# A nanobody against an acyl-CoA dehydrogenase domain protein

The target is an acyl-CoA dehydrogenase domain protein from Alphaproteobacteria.

Target sequence: MVDAELSGVRRTGYRTQDGLRAASVSLTDVRLSSDALVGSAGAAFPLIEEVAHQGIAAVCAEMVGAMEEMHEQTVEYLKTRVQFGATLSKFQVLQHRAVDMLMAVEQARSMAMFATMMLGEKGSAERRRAMSAAKIQVGRSSRFVGQQAIQLHGGIGMTMDCKIGHYFKHATLLDLQFGGADLHLQELAEMGGLTPRVLPLPE

Starting nanobody, numbered sequentially along the chain: QVQLVESGGGLVQVGGSLRLSCVVSGSPFEVYAAGWYRQAPGKRREMVADILTRGRTFYAGSVKGRFTISRDNAKKTSYLQMNNVKPEDTGVYYCRLGPPNPYWGQGTQVTVSS

The two are predicted to dock like this:
């Protein structure tokens, strides 16, 4: 662990698009006592990887929550908005698009639960495959659900009185954490496995 | 690697019944929503029915009450029971898994004759 106030530690703070705080950190000739060591000397990668996997599972779960909110608000919008003499929910084309959003949310939920379960997997290769598969699928669902939510809200989906834009921006930034879909797809191809084992959905 | 194989299509008389099957391999079928779409000559592919992973179903208005979608997760199969068929039901029927990034079968022809 490195104290941010030590000589040789330099931080460059900035905000992400969703208003969270972030920083770039540079370390130059930082001196630490042995008490600052976390874990075993020279064996940091397994610890870092385990923390990253926990981060992926948490990000996936939060992205599912954002997608659920976007879907719920879209359905409510379709049931209340009147155009062409009826609520939008009366038009089959729009009903089908809302169902497609729900399908994407359900698939993402299944993958996020799988990632969380696989945090306990002792086999590192199987755990890595699970994290990459979940990140890809949850990320793809998040993009689909967000784009559909914006399109189904029409012109007002771009206004500040609609929470859809907030949830979509938040989910998009979450998807960038721990690598995007393209990175994880490359990792799965290099590992020779593109489909993780899938556990049944909990009831 | 994921394969969807439709079967059960063919010729059926107006008012008759037909059952389509879609057998899925190379994926954990149970985590996907399944659906049936159709395309008449010169027309766009249209949704017929969807069944979600937990069994909730949705139908196009033109087939509601006549068609029933179901799934058997143990056999990795989705079914479309077509009852009281009409000439308008003629077309190629495709099974689907997803979205997002859906998988499609190659289709099976259904022809309704009078």
């Amino acid at each position: 662990m490195v104290d941010a106030e030590l000589s040789g530690v330099r931080r460059t703070g900035y905000r992400t698009q969703d208003g969270l705080r972030a920083a770039s950190v540079s370390l130059t000739d930082v001196r630490l006592s042995s008490d600052a060591l976390v874990g075993s000397a020279g064996a940091a990668f397994p610890l870092i990887e385990e923390v990253a996997h926990q981060g992926i599972a948490a990000v996936c779960a939060e992205m599912v929550g954002a997608m659920e909110e976007m879907h719920e608000q879209t359905v409510e919008y379709l049931k209340t908005r009147v155009q062409f003499g009826a609520t939008l929910s009366k038009f089959q084309v729009l009903q089908h698009r809302a169902v497609d959003m729900l399908m994407a949310v359900e698939q993402a939920r299944s993958m996020a639960m799988f990632a969380t379960m696989m945090l306990g997997e002792k086999g590192s290769a199987e755990r890595r495959r699970a994290m990459s598969a979940a990140k890809i699928q949850v990320g793809r669902s998040s993009r689909f659900v967000g784009q559909q939510a914006i399109q189904l809200h029409g012109g007002i989906g771009m206004t500040m009185d609609c929470k859809i834009g907030h949830y979509f921006k938040h989910a998009t930034l979450l998807d960038l954490q721990f690598g995007g879909a393209d990175l994880h797809l490359q990792e799965l191809a290099e590992m020779g496995g593109l489909t993780p084992r899938v556990l049944p959905l909990p009831e | 690697q994921v394969q969807l194989v439709e079967s059960g299509g063919g010729l059926v008389q107006v008012g008759g019944s037909l059952r389509l099957s879609c057998v899925v391999s190379g994926s954990p079928f149970e985590v996907y929503a399944a659906g049936w779409y159709r395309q008449a000559p010169g027309k766009r592919r249209e949704m017929v029915a969807d069944i979600l992973t937990r069994g909730r179903t949705f139908y196009a208005g033109s087939v509601k009450g006549r068609f029933t979608i179901s799934r058997d997760n143990a056999k990795k199969t989705s079914y479309l029971q077509m009852n009281n068929v009409k000439p308008e039901d003629t077309g190629v029927y495709y099974c689907r898994l997803g979205p997002p990034n859906p998988y499609w079968g190659q289709g099976t022809q259904v022809t309704v004759s009078s």

All structures and outcomes here are computed, so a verdict reflects the predicted interface and never a measured affinity.

## CDR2 and the helix around target Met103

The first candidate carries D50F/L52G, and the modelled interface deteriorates sharply. In the starting design, binder Asp50 rests against target Met103, uncomfortably near the like charge of target Asp100, while binder Leu52 packs against target Leu102, Met103 and Glu106. The candidate has no reliable binding pose. Phenylalanine removes the repulsion but may crowd the site, and glycine gives up the leucine's packing; either could be responsible.

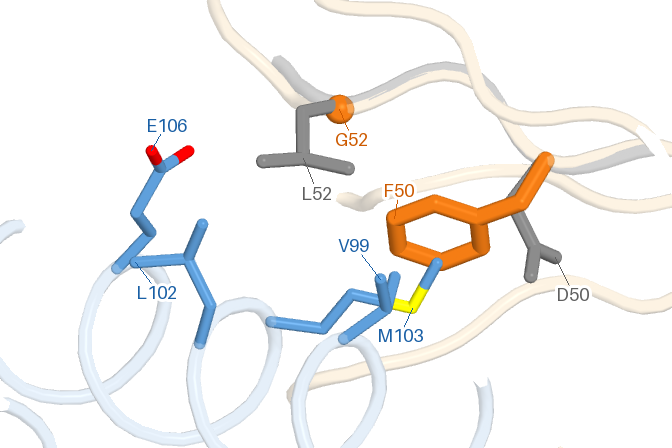
D50F/L52G laid onto the earlier pose near target Val99, Leu102, Met103 and Glu106, with old side chains in gray, new ones in orange and target residues in blue. In every panel, a dashed line is a polar contact in that particular model; the text counts only contacts that most of the models share.

## The CDR3 and CDR1 contacts

With P99Y, in CDR3, the candidate ranks higher. Binder Pro99 touches target Asp100, Met103 and Phe144. Tyrosine keeps all three, reaches target Ala104 and makes a backbone hydrogen bond to target Gln137. The pose shifts, giving binder Val31 backbone hydrogen bonds to target Gln107 and Ser110, while losses include the salt bridge from binder Arg96 to target Asp100. A broad ring on this largely nonpolar patch, together with the new CDR1 bonds, apparently outweighs them. This candidate becomes the parent sequence.

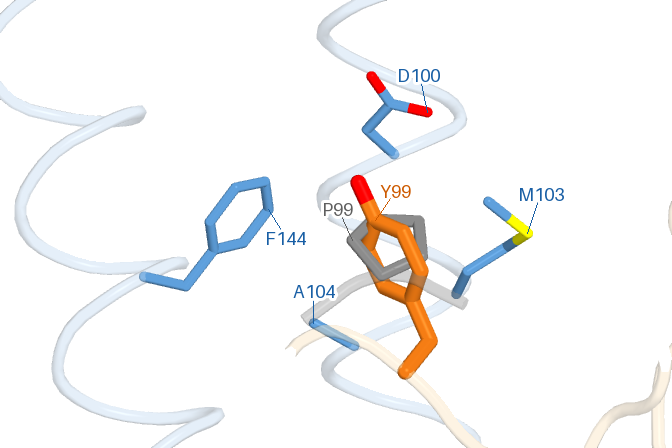
P99Y beside target Asp100, Met103, Ala104 and Phe144.

The CDR1 pair S27P/V31L is expected to enhance affinity. Binder Leu31 retains the valine's backbone bonds and its contact with target Phe114, and extends to target Met111, a natural partner for a longer hydrophobic side chain. The pose moves again, and binder Tyr99 gains a hydrogen bond to target Asp100. Position 27 has no steady contact as serine or proline, though proline could stiffen the loop, so the credit cannot be divided. Both mutations are carried forward.

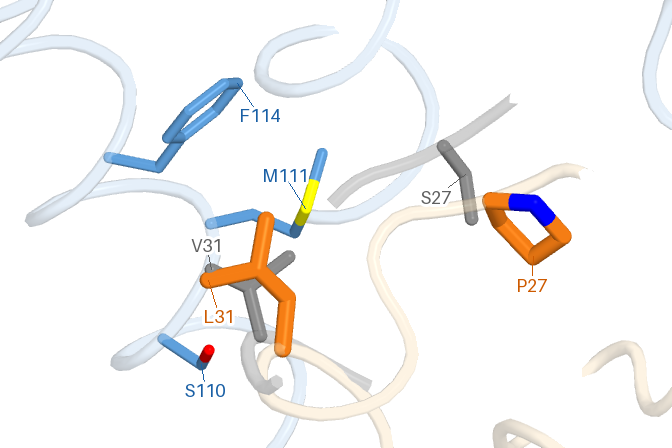
V31L and S27P, shown with target Ser110, Met111 and Phe114.

N101G, in CDR3, is predicted to be very harmful. Binder Asn101 lies against target Arg140, and with glycine in its place no convincing pose emerges. One lost contact seems too little to explain this, and the added flexibility may also unsettle the loop.

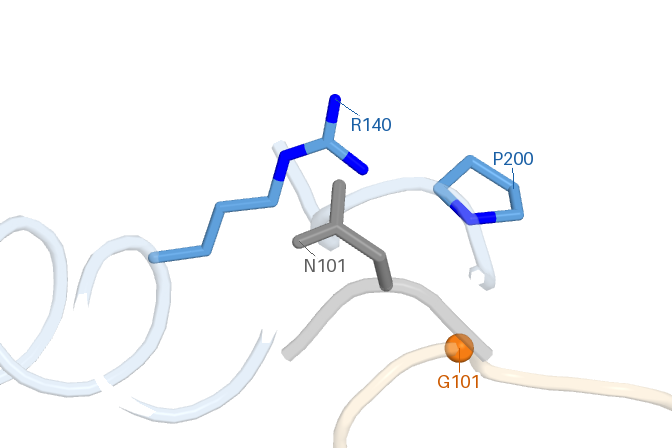
N101G near target Arg140 and Pro200.

The candidate with L31D/P100V ranks far lower. In the parent sequence, binder Leu31 covers target Met111 and Phe114, and binder Pro100 fits against target Arg140, Ser141 and Phe144. The new contacts are unknown because the pose is uncertain. Aspartate would bring a charge to a hydrophobic patch, and valine lacks the ring that restrains proline's backbone, but neither is tested alone.

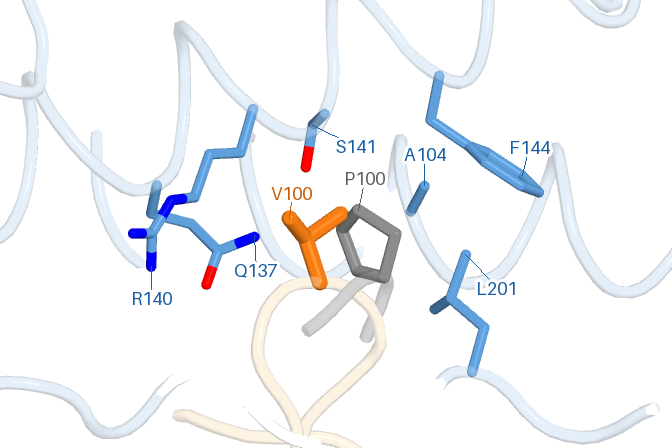
P100V laid onto the earlier pose among target Ala104, Gln137, Arg140, Ser141, Phe144 and Leu201.

## Around target Phe144 and Gln107

Y99R makes the modelled interface deteriorate severely. Arginine touches the same four target residues as tyrosine and even forms a salt bridge with target Asp100. However, its backbone hydrogen bond goes to target Gln107 instead of Gln137, and binder Leu31 and Ala33 lose their own backbone bonds to that glutamine. A charge pair appears to be a poor exchange for the ring's fit and the CDR1 bonds that accompany it.

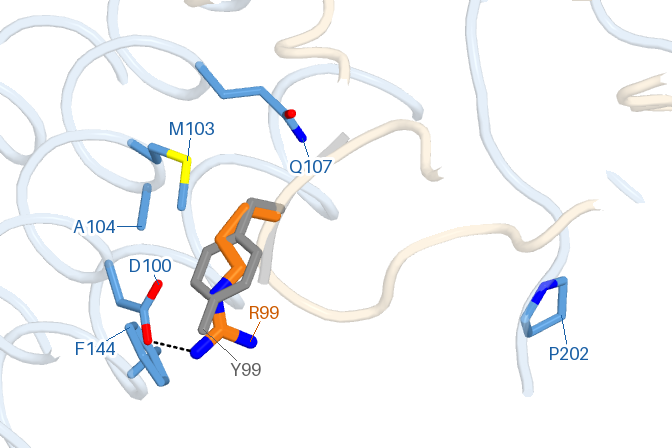
Y99R with target Asp100, Met103, Ala104, Gln107 and Phe144.

Y32R, in CDR1, is expected to reduce affinity. Like the tyrosine, binder Arg32 packs against target Gln107, but a backbone bond to that residue passes from binder Leu31 to binder Tyr99. A flexible, charged chain probably supports this arrangement less well than a flat ring.

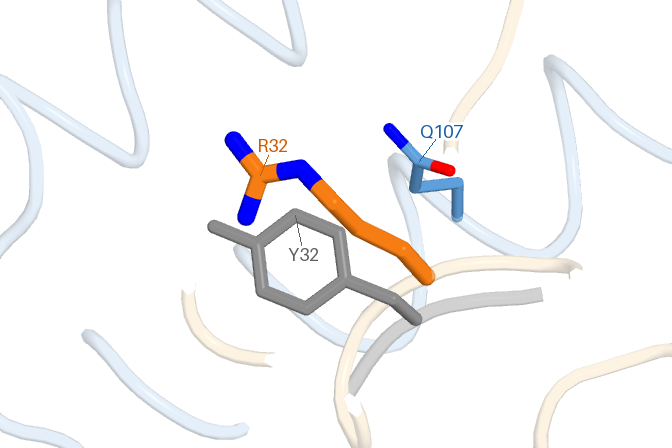
Y32R next to target Gln107.

With Y99L, the candidate ranks much lower. Leucine still touches target Asp100 and Met103 and makes backbone bonds to target Gln107 and Gln137, but it falls short of target Ala104 and Phe144 and cannot hydrogen-bond to the aspartate. Binder Leu31 again loses its bond to target Gln107, and binder Asn101 leaves target Arg140. Hydrophobicity alone therefore seems insufficient at this position.

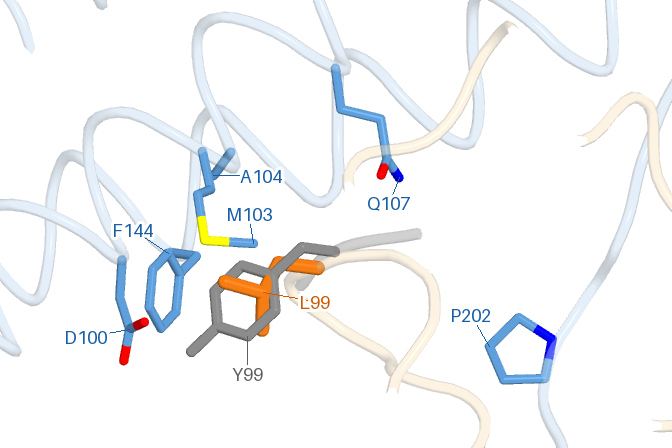
Y99L with target Asp100, Met103, Ala104, Gln107 and Phe144.

## The target's C-terminal loop and the flanking contacts

P102R, in CDR3, is predicted to be harmless. Binder Pro102 only grazes target Leu199, and arginine finds no lasting partner, which suggests that the position lies at the margin of the interface. With nothing gained, the parent sequence keeps its proline.

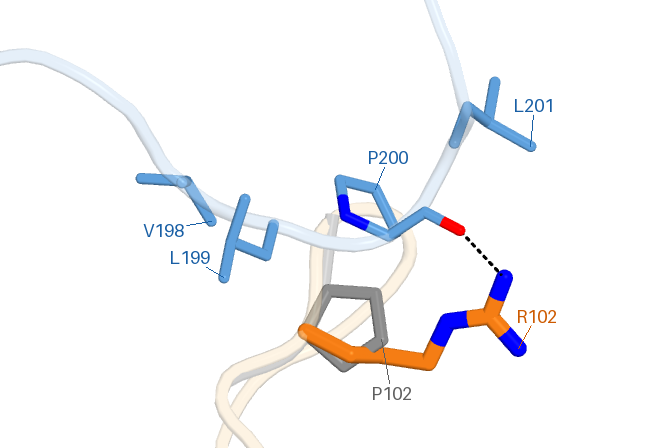
P102R beside target Val198, Leu199, Pro200 and Leu201.

When Y32R returns as part of Y32R/F58I, the modelled interface deteriorates greatly. Binder Arg32 stays against target Gln107. In CDR2, binder Phe58 spans target Val99 and Leu102, whereas isoleucine reaches only the valine, and binder Ala33 and Leu52 both lose target Met103. Since Y32R alone costs less, the smaller side chain at 58 probably adds to the damage by thinning the hydrophobic packing.

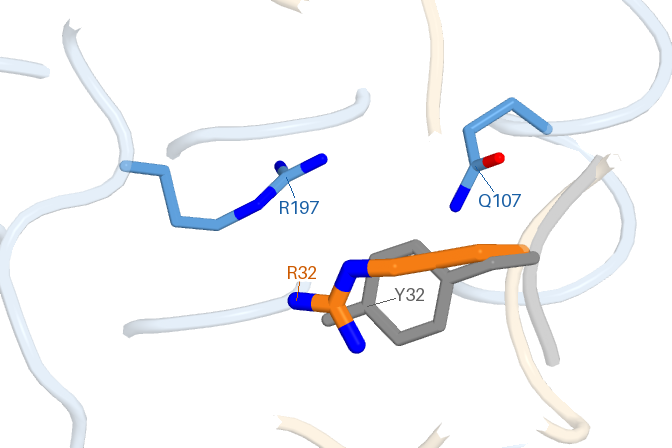
Y32R, from the double mutant, with target Gln107 and Arg197.

The combination Y99P/P102R ranks lower. Restoring proline at binder position 99 forfeits the contact with target Ala104 and the hydrogen bonds to target Asp100 and Gln137, while binder Arg102 merely brushes target Glu203. The pose shifts and binder Arg96 regains its salt bridge, but binder Leu31 loses its bond to target Gln107. Because P102R is neutral alone, removing the tyrosine is the likely cause.

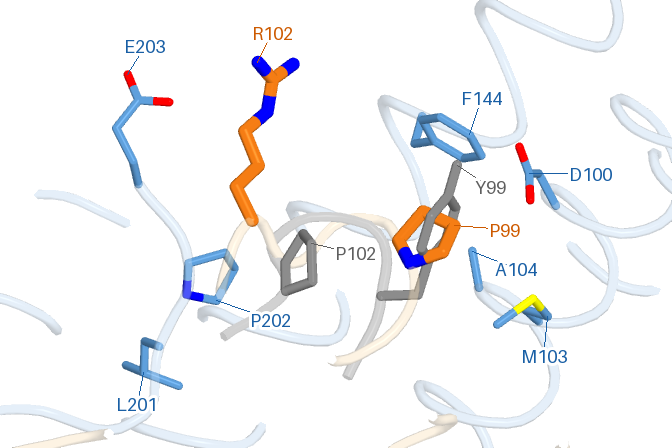
Y99P/P102R with target Asp100, Met103, Ala104, Phe144 and Glu203.

Y103D, at the end of CDR3, leaves the ranking about the same and is not retained. Binder Tyr103 rests on target Pro196, and aspartate makes no stable contact. This ring's packing against the target's terminal loop appears dispensable.

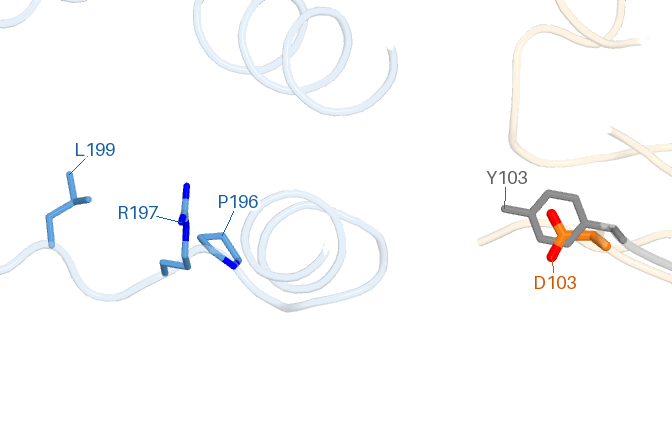
Y103D near target Pro196, Arg197 and Leu199.

The modelled interface is essentially unchanged by R56N, in CDR2. Binder Arg56 scarcely reaches target Leu102, and asparagine has no persistent contact, although the pose shifts. Neither length nor charge seems important here, and the parent sequence stays as it is.

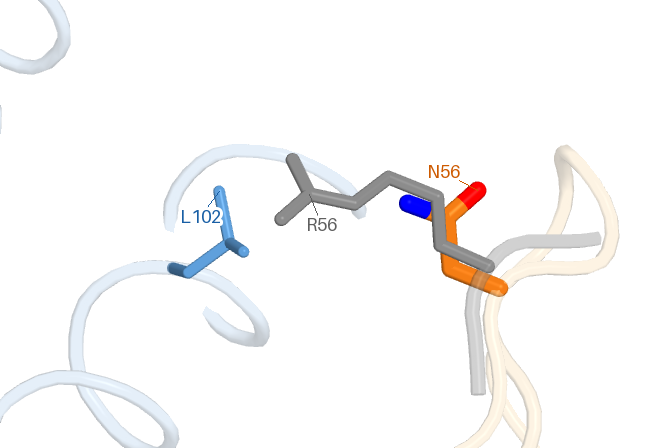
R56N near target Leu102.

## CDR1 against target Met103 and Gln107

Y32F is predicted to be harmless, though it offers no advantage and is not adopted. Phenylalanine packs against target Gln107 just as tyrosine does. Set beside the arginine result, this suggests that the ring matters and its hydroxyl does not.

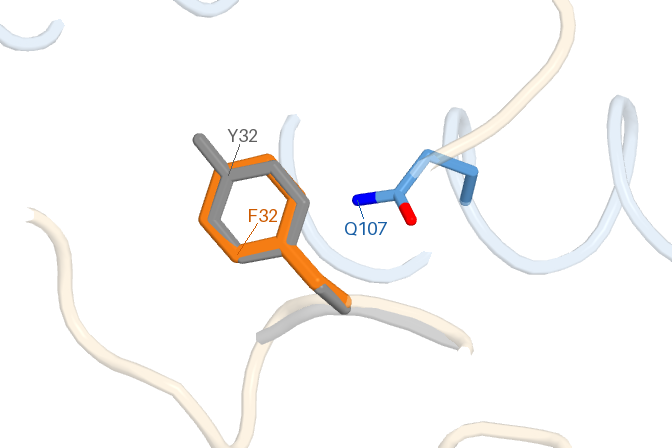
Y32F next to target Gln107.

With A33L, the modelled interface improves. Binder Ala33 touches target Met103 and makes a backbone hydrogen bond to target Gln107. Leucine preserves both and adds packing against the glutamine, plausibly filling space that a methyl group leaves open. Binder Leu52 loses target Leu102 and Met103, but binder Asp50 is no longer close to target Asp100, and relief of that repulsion may contribute. A33L joins the parent sequence.

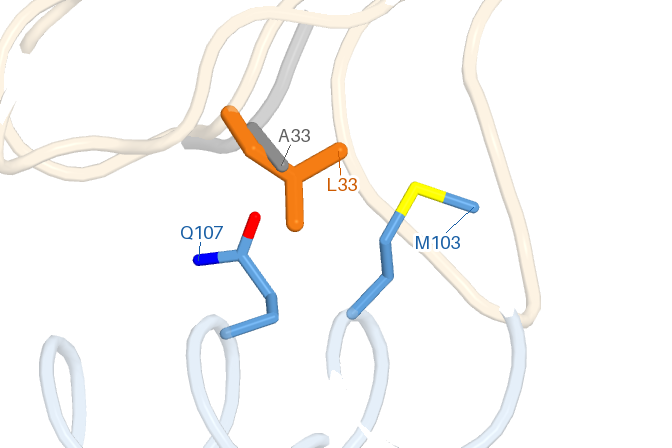
A33L with target Met103 and Gln107.

L33Y/P102Q is expected to reduce affinity drastically. Binder Leu33 sits against target Met103 and Gln107, while binder Pro102 only skims target Arg197 and Val198; the candidate yields no dependable pose. A tyrosine too bulky for the space at 33 is the likelier explanation, given the earlier tolerance of arginine at 102, but the two mutations are not separated.

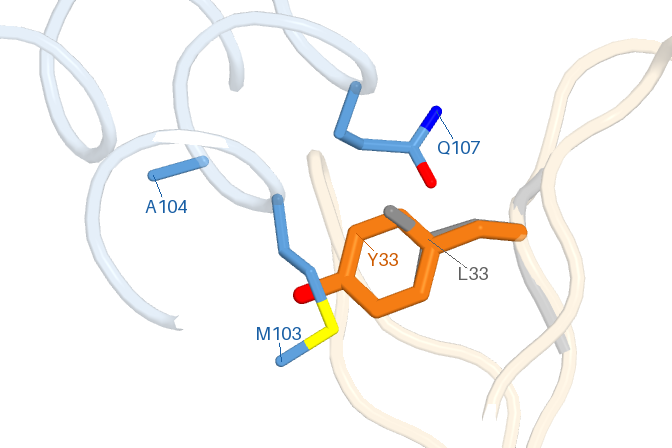
L33Y laid onto the earlier pose near target Met103, Ala104 and Gln107.

Y32A is predicted to be strongly harmful. Alanine hardly reaches target Gln107, where the tyrosine packs, and binder Tyr103 also loses contact with target Arg197. The series at binder position 32 suggests that an aromatic ring serves well, a long flexible chain partly substitutes, and a methyl group is too small.

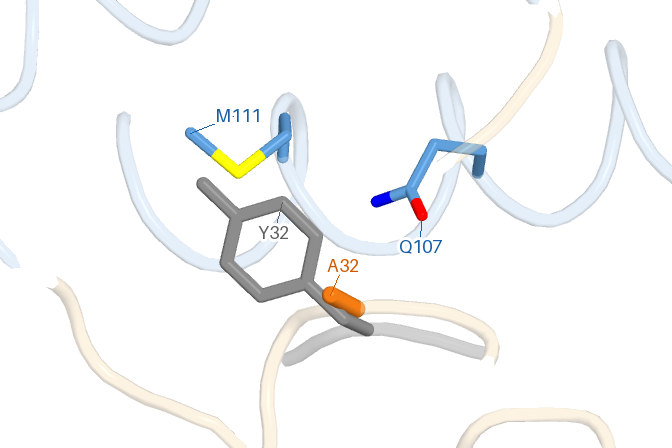
Y32A with target Gln107 and Met111.

## The complete interface

The best design carries S27P/V31L/A33L/P99Y. It ranks far higher than the starting nanobody, and its interface is predicted with confidence.

Final sequence: QVQLVESGGGLVQVGGSLRLSCVVSGPPFELYLAGWYRQAPGKRREMVADILTRGRTFYAGSVKGRFTISRDNAKKTSYLQMNNVKPEDTGVYYCRLGYPNPYWGQGTQVTVSS

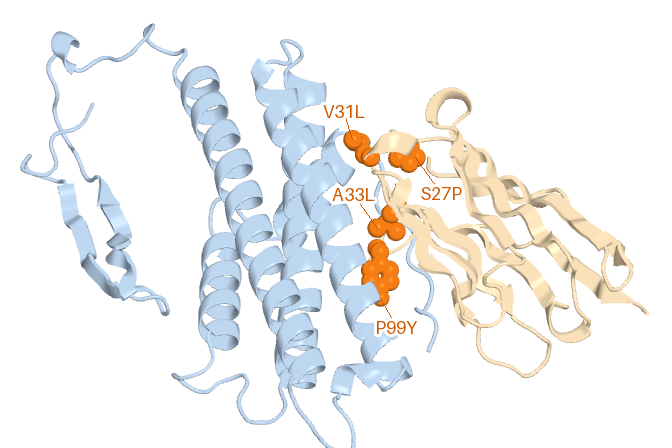
The final complex, with the target in pale blue, the binder in pale orange and the side chains that differ from the start as orange spheres.

The predictions favor a binder that covers the target's helical surface with well-sized nonpolar and aromatic side chains. In CDR3, tyrosine is the best residue tried at 99, spanning target Asp100, Met103, Ala104 and Phe144. Binder Pro100 and Asn101 are best preserved beside target Phe144 and Arg140, with the clearer evidence for the asparagine.

In CDR1, the models prefer an aromatic ring at 32 against target Gln107 and a leucine at 33 against target Met103 and Gln107. Leucine at 31 suits target Met111 and Phe114, although its gain is seen only together with binder Pro27. Backbone hydrogen bonds from this loop to target Gln107 and Ser110 accompany the favored designs.

In CDR2, binder Phe58 appears useful over target Val99 and Leu102. Binder Leu52 packs against target Glu106, and binder Arg54 forms an untested salt bridge with it. Binder positions 56, 102 and 103 tolerate the single mutations tried.

The predictions argue against giving up the ring at 32 or 99, even for a salt bridge at 99, and against glycine at 101. Paired mutations raise more tentative warnings about charge at 31, extra bulk at 33 or 50, valine at 100, and smaller side chains at 52 or 58.